The target was a YqzG/YhdC family protein from Alicyclobacillus, possibly a single domain of it. Its site combined a helix, neighbouring strands and a loop.

Target sequence: MGGAGPGRTPGPRDPGPRSAASRPRRPAQRPYAKPEPAYAPWGRMAMRIVQNRYPNAAIVDYLHVGRRNLSATQAQETFKLWLRQGKQEFGVYVTITFNPKTQRVLRTDLRRTAR

Starting nanobody (VHH) sequence: QVQLVESGGGLVQAGGSLRLSCAVSGRTFDVHANGWFRQAPGKEREFVATIITDVGFPLYADSVKGRFTISRDTAKNMVFLQMNSLKIEDTALYYCAVREPPPGSGRFSFRRFDYWGQGTQVTVSS

Numbering runs sequentially along each chain, not by an antibody scheme. All structures and outcomes here were computed rather than measured, and real binding may differ.

At the start, the binder's CDR2 loop lay against target Y62 and the helix carrying Y39, A40, R44 and M47. CDR3 met the target strands around D61, K80 and W82, while CDR1 reached target K34, D61 and Y62. Each candidate carried mutations in the binder and was compared with the parent sequence, the best design up to that point.

## Candidate 1: V55A+S109A

V55A+S109A was predicted to destabilize the complex. In CDR2, V55 had rested against target A40 and Y62, with a backbone hydrogen bond to R44, whereas S109 in CDR3 only grazed target D61. The variant could not be placed reliably. Lost nonpolar bulk at 55 was a plausible cause, though neither mutation was tested alone.

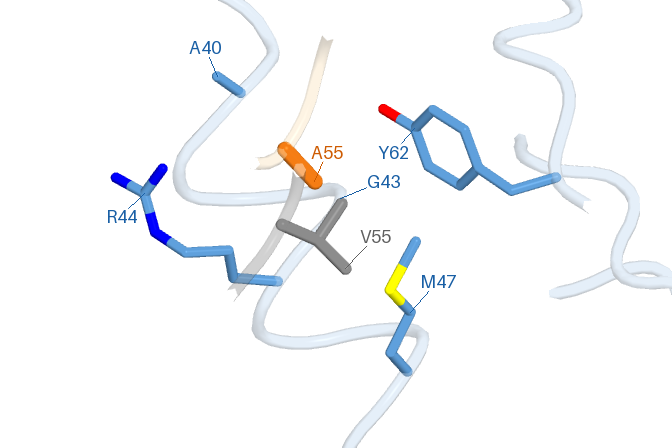
V55A near target A40, R44 and Y62, with the old side chain in gray, the new one in orange and target residues in blue. Dashes in these pictures mark polar contacts in a single prediction; only those that persist from model to model count as bonds in the text.

## Candidate 2: D30N+F110P

D30N+F110P neither helped nor hurt predicted binding. Neutralizing D30 in CDR1 removed its salt bridge to target K34. In CDR3, proline touched target W82, where phenylalanine had met V60 and R84. Neither original side chain seemed essential, but the parent sequence was retained.

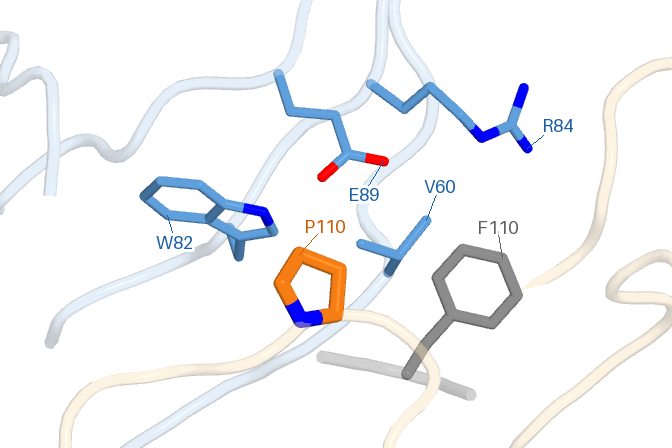
F110P with target V60, W82, R84 and E89.

## Candidate 3: G106R

With G106R, modelled binding appeared unaffected. This CDR3 glycine had made a backbone hydrogen bond to target K80, while arginine found no lasting partner. The binder shifted and its F110 left target V60, apparently at little cost.

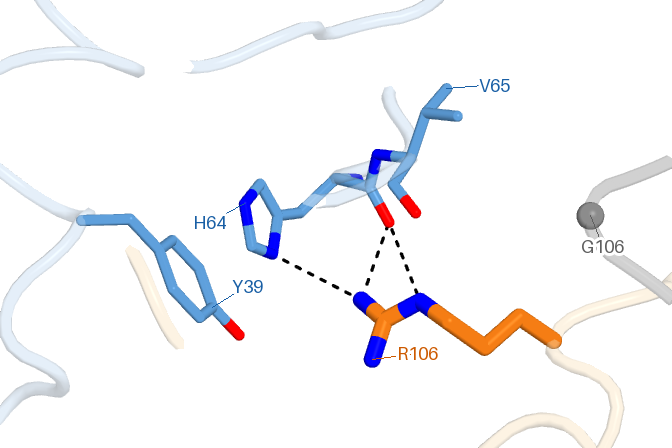
G106R near target Y39, H64 and V65, with the old binder superimposed on the new pose.

## Candidate 4: I52V

I52V behaved as a compromised binder in the prediction. In CDR2, I52 had leaned on target Y62, and with valine no dependable arrangement emerged. Valine is one carbon smaller, suggesting that this position needed enough reach to meet the aromatic ring.

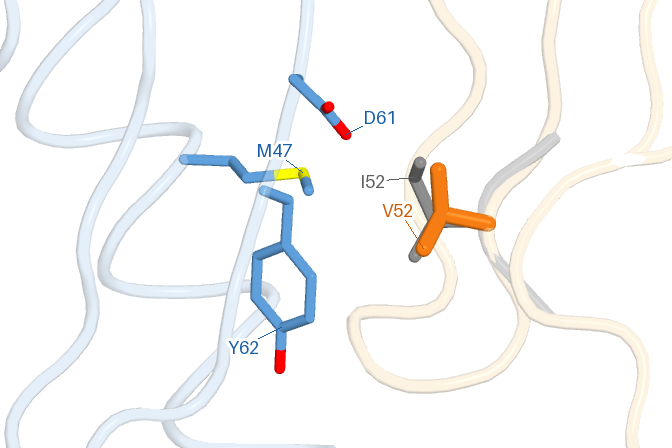
I52V overlaid on the earlier pose, beside target M47, D61 and Y62.

## Candidate 5: I52N+F110A

The I52N+F110A variant underperformed the parent sequence in computed binding. Polar asparagine replaced the nonpolar partner of target Y62, and alanine removed the ring that had touched target V60 and R84. The new placement was uncertain, and either loss could have contributed.

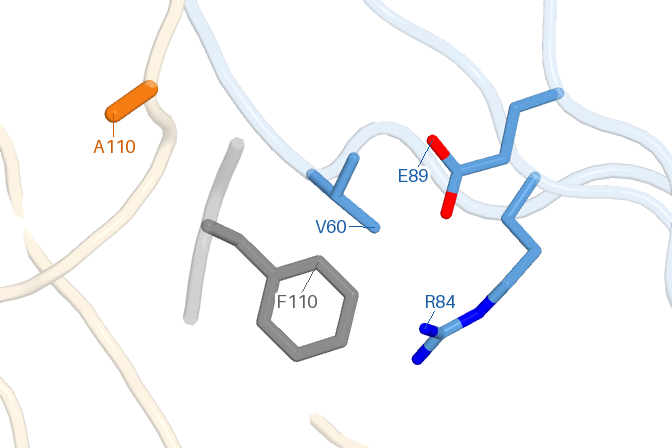
F110A overlaid on the earlier pose, beside target V60, R84 and E89.

## Candidate 6: D30E

D30E left the predicted stability of the complex about unchanged. The longer acid preserved the salt bridge to target K34. Elsewhere, binder F47 picked up target V60, binder F110 moved from V60 to D61 and K80, and binder F108 left D61. These exchanges may have balanced out.

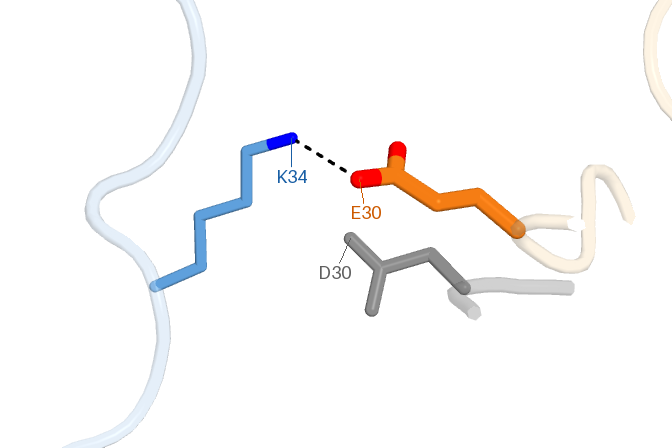
D30E beside target K34.

## Candidate 7: D54I+G106Y

D54I+G106Y hurt predicted binding. In CDR2, D54 had sat among target P37, Y39 and Y62 and hydrogen-bonded to Y39, which an isoleucine side chain cannot do. Tyrosine added bulk where binder G106 had bonded to target K80. The variant had no trustworthy pose, and the two effects could not be separated.

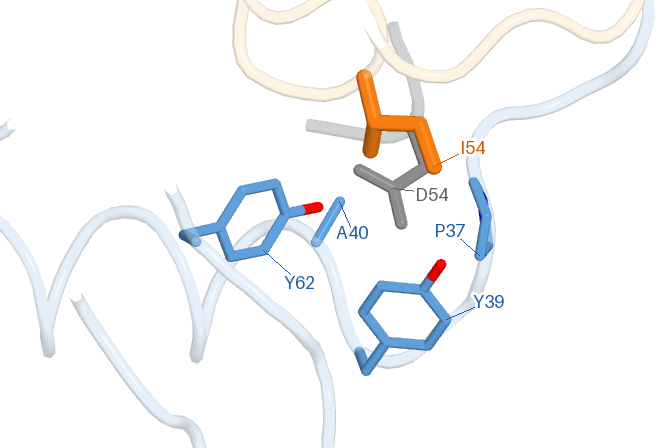
D54I with target P37, Y39, A40 and Y62.

## Candidate 8: F57L

In the presence of F57L, computed binding appeared diminished. This CDR2 ring had lain against R44 and M47 on the target helix, and the leucine variant could not be positioned with confidence. A broad, flat ring probably covered those long side chains better than branched leucine could.

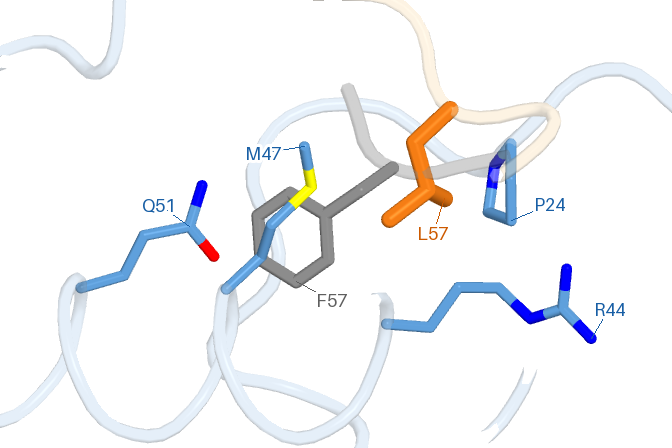
F57L with target P24, R44, M47 and Q51.

## Candidate 9: L59M+F108L

L59M+F108L was modelled as equivalent to the parent sequence. Methionine in CDR2 kept target I59 but lost V60, and leucine in CDR3 kept target L63 and K80 but lost D61 and W82. As the binder shifted, its F57 left target R44 while its V55 gained packing against R44 and M47, perhaps compensating.

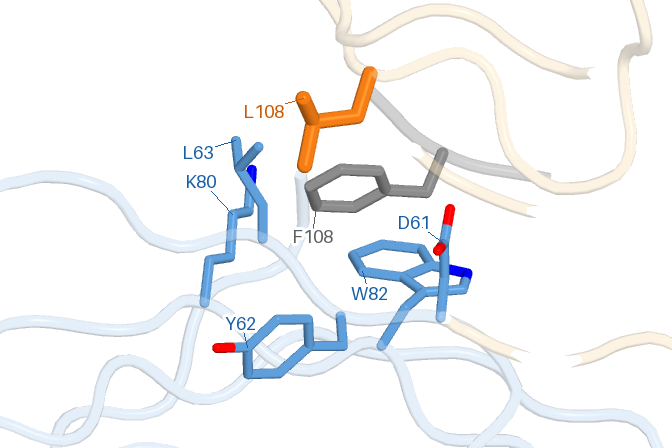
F108L among target D61, Y62, L63, K80 and W82.

## Candidate 10: R99Y

R99Y outperformed the parent sequence in predicted binding and was carried forward. In CDR3, R99 had formed a salt bridge with target D61, yet tyrosine had no consistent contact in the shifted pose. The contacts did not explain the gain, but the result showed that a modelled salt bridge need not be worth keeping.

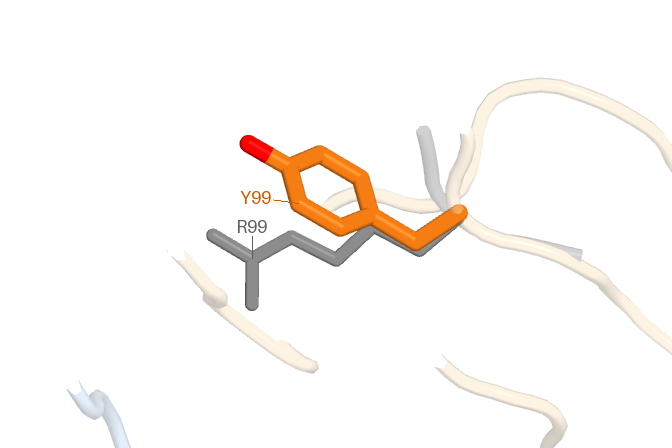
R99Y with the old binder superimposed on the new pose and no target residue close enough to draw.

## Candidate 11: D54Y

D54Y was predicted to destabilize the complex relative to the new parent sequence. Tyrosine reached target E36 and P37 and made a backbone hydrogen bond to R44, but gave up Y39 and Y62. The binder moved, its V55 gaining packing on target R44 and its I52 losing Y62. The large ring seemed a poor fit for the aspartate's niche.

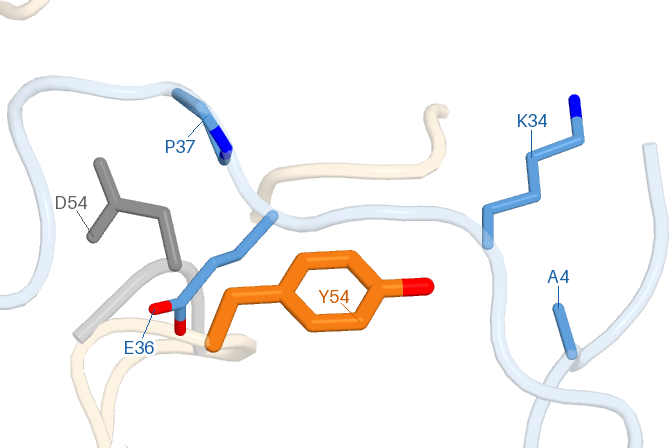
D54Y near target K34, E36 and P37, with the old binder superimposed on the new pose.

## Candidate 12: S105G

S105G hurt computed binding. Neither residue at this CDR3 position held a steady contact, but the pose changed and binder F108 lost target Y62. Glycine allows more backbone freedom, so it may have loosened the loop that presented F108.

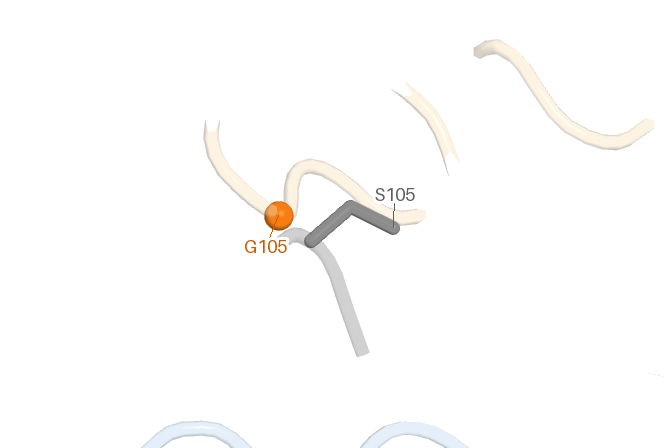
S105G with the old binder superimposed on the new pose and no target residue within drawing range.

## Candidate 13: V55I

With V55I, predicted binding appeared greatly enhanced, and the mutation joined R99Y in the parent sequence. Valine had touched target A40, G43 and Y62. In an adjusted pose, isoleucine kept these and the backbone hydrogen bond to R44 while also reaching Y39 and M47. Its extra carbon probably filled the space between the helix and Y62, where G43, lacking a side chain, left room.

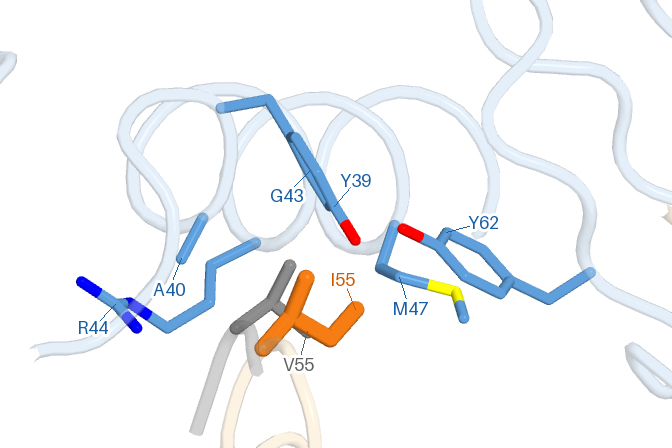
V55I among target Y39, A40, G43, R44, M47 and Y62.

## Candidate 14: F57G

F57G behaved as a severely compromised binder in the model. By then the ring spanned target R44, M47, R48 and Q51, and without it no reliable pose was found. Together with F57L, this suggested that the helix face needed a large covering side chain.

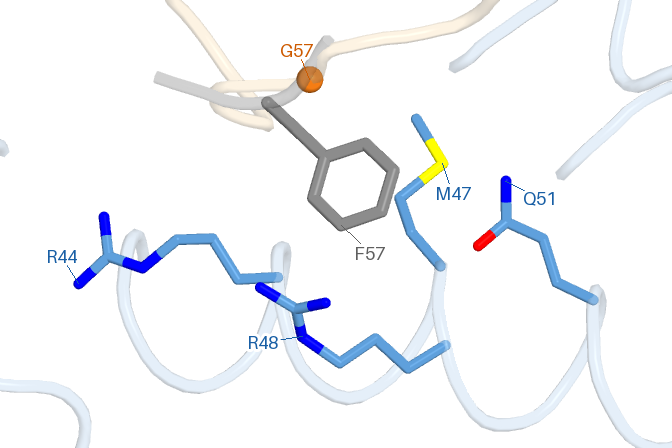
F57G overlaid on the earlier pose, beside target R44, M47, R48 and Q51.

## Candidate 15: R107D

The R107D variant's predicted binding fell short of the parent sequence's. This CDR3 arginine had rested on target L63, whereas aspartate made a backbone hydrogen bond to D61. The binder shifted and its R111 lost packing against target V60. Lost packing, or an acid placed near acidic D61, may have outweighed the new bond.

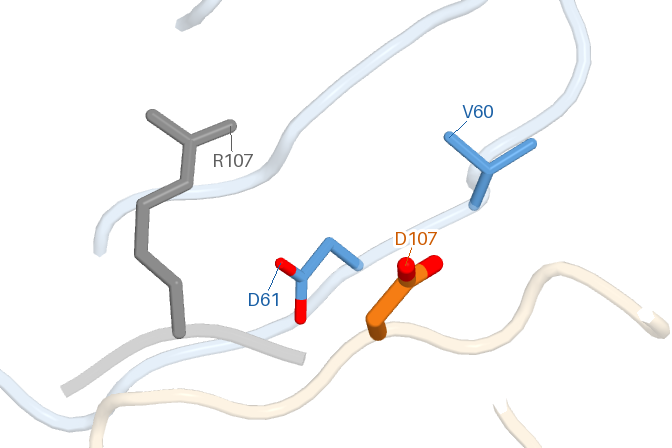
R107D near target V60 and D61, with the old binder superimposed on the new pose.

## Candidate 16: D54N+F110G

D54N+F110G destabilized the modelled complex. Asparagine kept the hydrogen bond and packing with target Y39 but lost Y62, while glycine gave up the contact between binder F110 and target D61. The missing charge, reduced packing or a more flexible CDR3 could each have mattered.

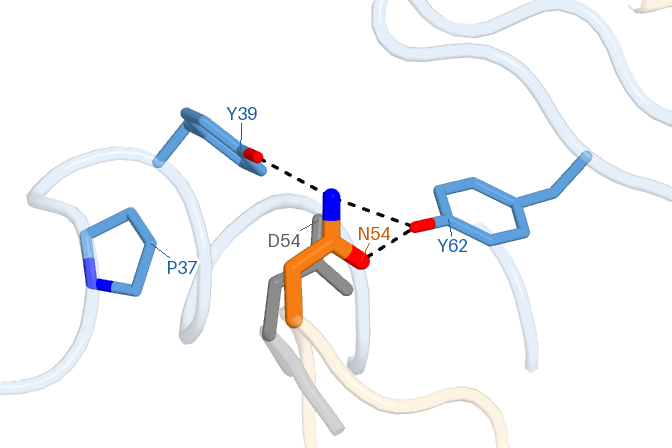
D54N with target P37, Y39 and Y62.

## Candidate 17: I52F+E100L

I52F+E100L helped predicted binding, and both mutations were carried forward. Phenylalanine kept target Y62 and added M47 and D61, consistent with a need for reach at 52. Position 100 in CDR3 had no stable target contact before or after, but neighbouring Y99 now packed against and hydrogen-bonded to target D61. Removing the acid at 100 might have helped indirectly, so credit belonged to the pair.

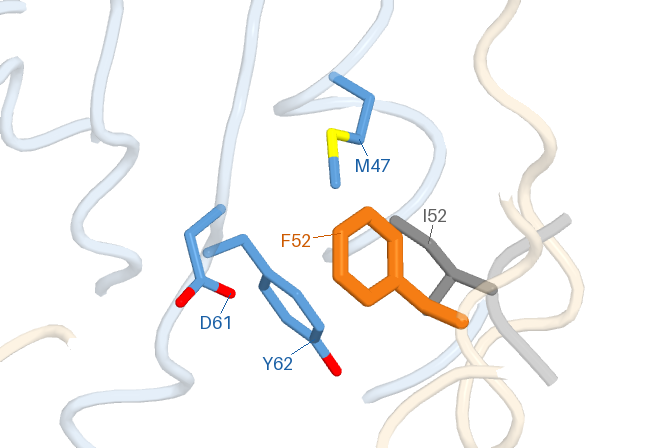
I52F with target M47, D61 and Y62.

## Candidate 18: G106R

With G106R in the updated parent sequence, computed binding again appeared unaffected, and the mutation was not kept. Glycine had only brushed target L63 and K80, while arginine hydrogen-bonded to the backbone of V65. In the shifted pose, binder S109 and F110 gained hydrogen bonds to target D61 as binder H32 lost its own, apparently an even trade.

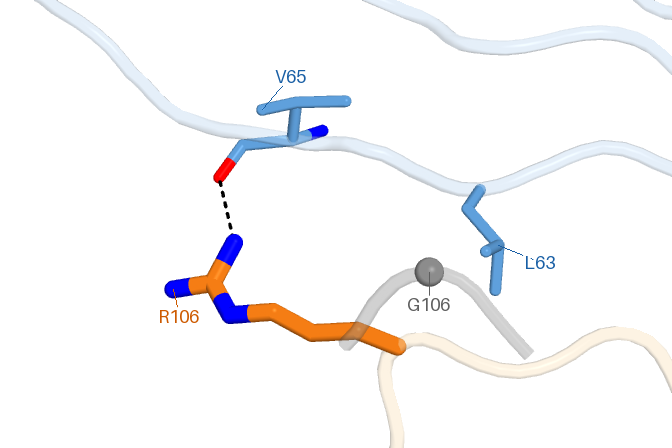
G106R near target L63 and V65, with the old binder superimposed on the new pose.

## The resulting design

The best design was candidate 17, carrying I52F+V55I+R99Y+E100L. It was predicted to bind far better than the starting nanobody, with a confidently modelled interface.

Final sequence: QVQLVESGGGLVQAGGSLRLSCAVSGRTFDVHANGWFRQAPGKEREFVATIFTDIGFPLYADSVKGRFTISRDTAKNMVFLQMNSLKIEDTALYYCAVYLPPPGSGRFSFRRFDYWGQGTQVTVSS

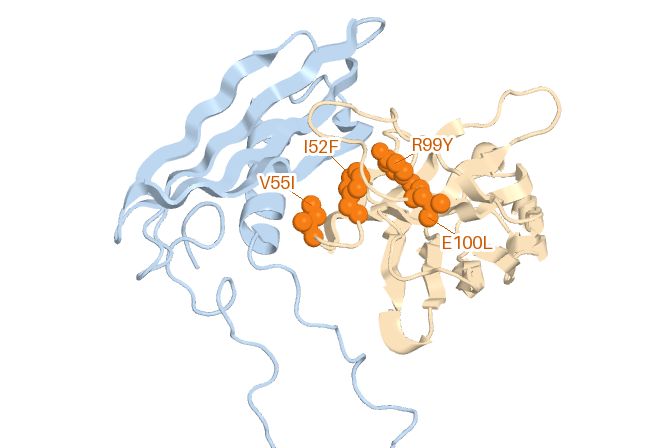
The whole final complex, with the target in pale blue, the binder in pale orange and side chains that differ from the start as orange spheres.

## What the predictions favored

The predictions favored a CDR2 that fitted nonpolar bulk against the target helix and Y62: isoleucine at 55, phenylalanine at 57 and, alongside L100, phenylalanine at 52. Aspartate was preferred at 54, where it finally hydrogen-bonded to target Y39 and Y62.

On the strands, binder H32 and Y99 supplied hydrogen bonds to target D61, with tyrosine favored over arginine at 99. Binder F108 covered the target patch around L63, K80 and W82, although leucine was tolerated there together with L59M. Binder positions 30 and 106 accepted some changes without benefit.

The predictions argued against shrinking binder residues 52 or 57, placing a bulky ring at 54, or introducing glycine at 105 or aspartate at 107. Shrinking 55 and other replacements at 54 also looked unfavorable, though that evidence came only from paired mutations.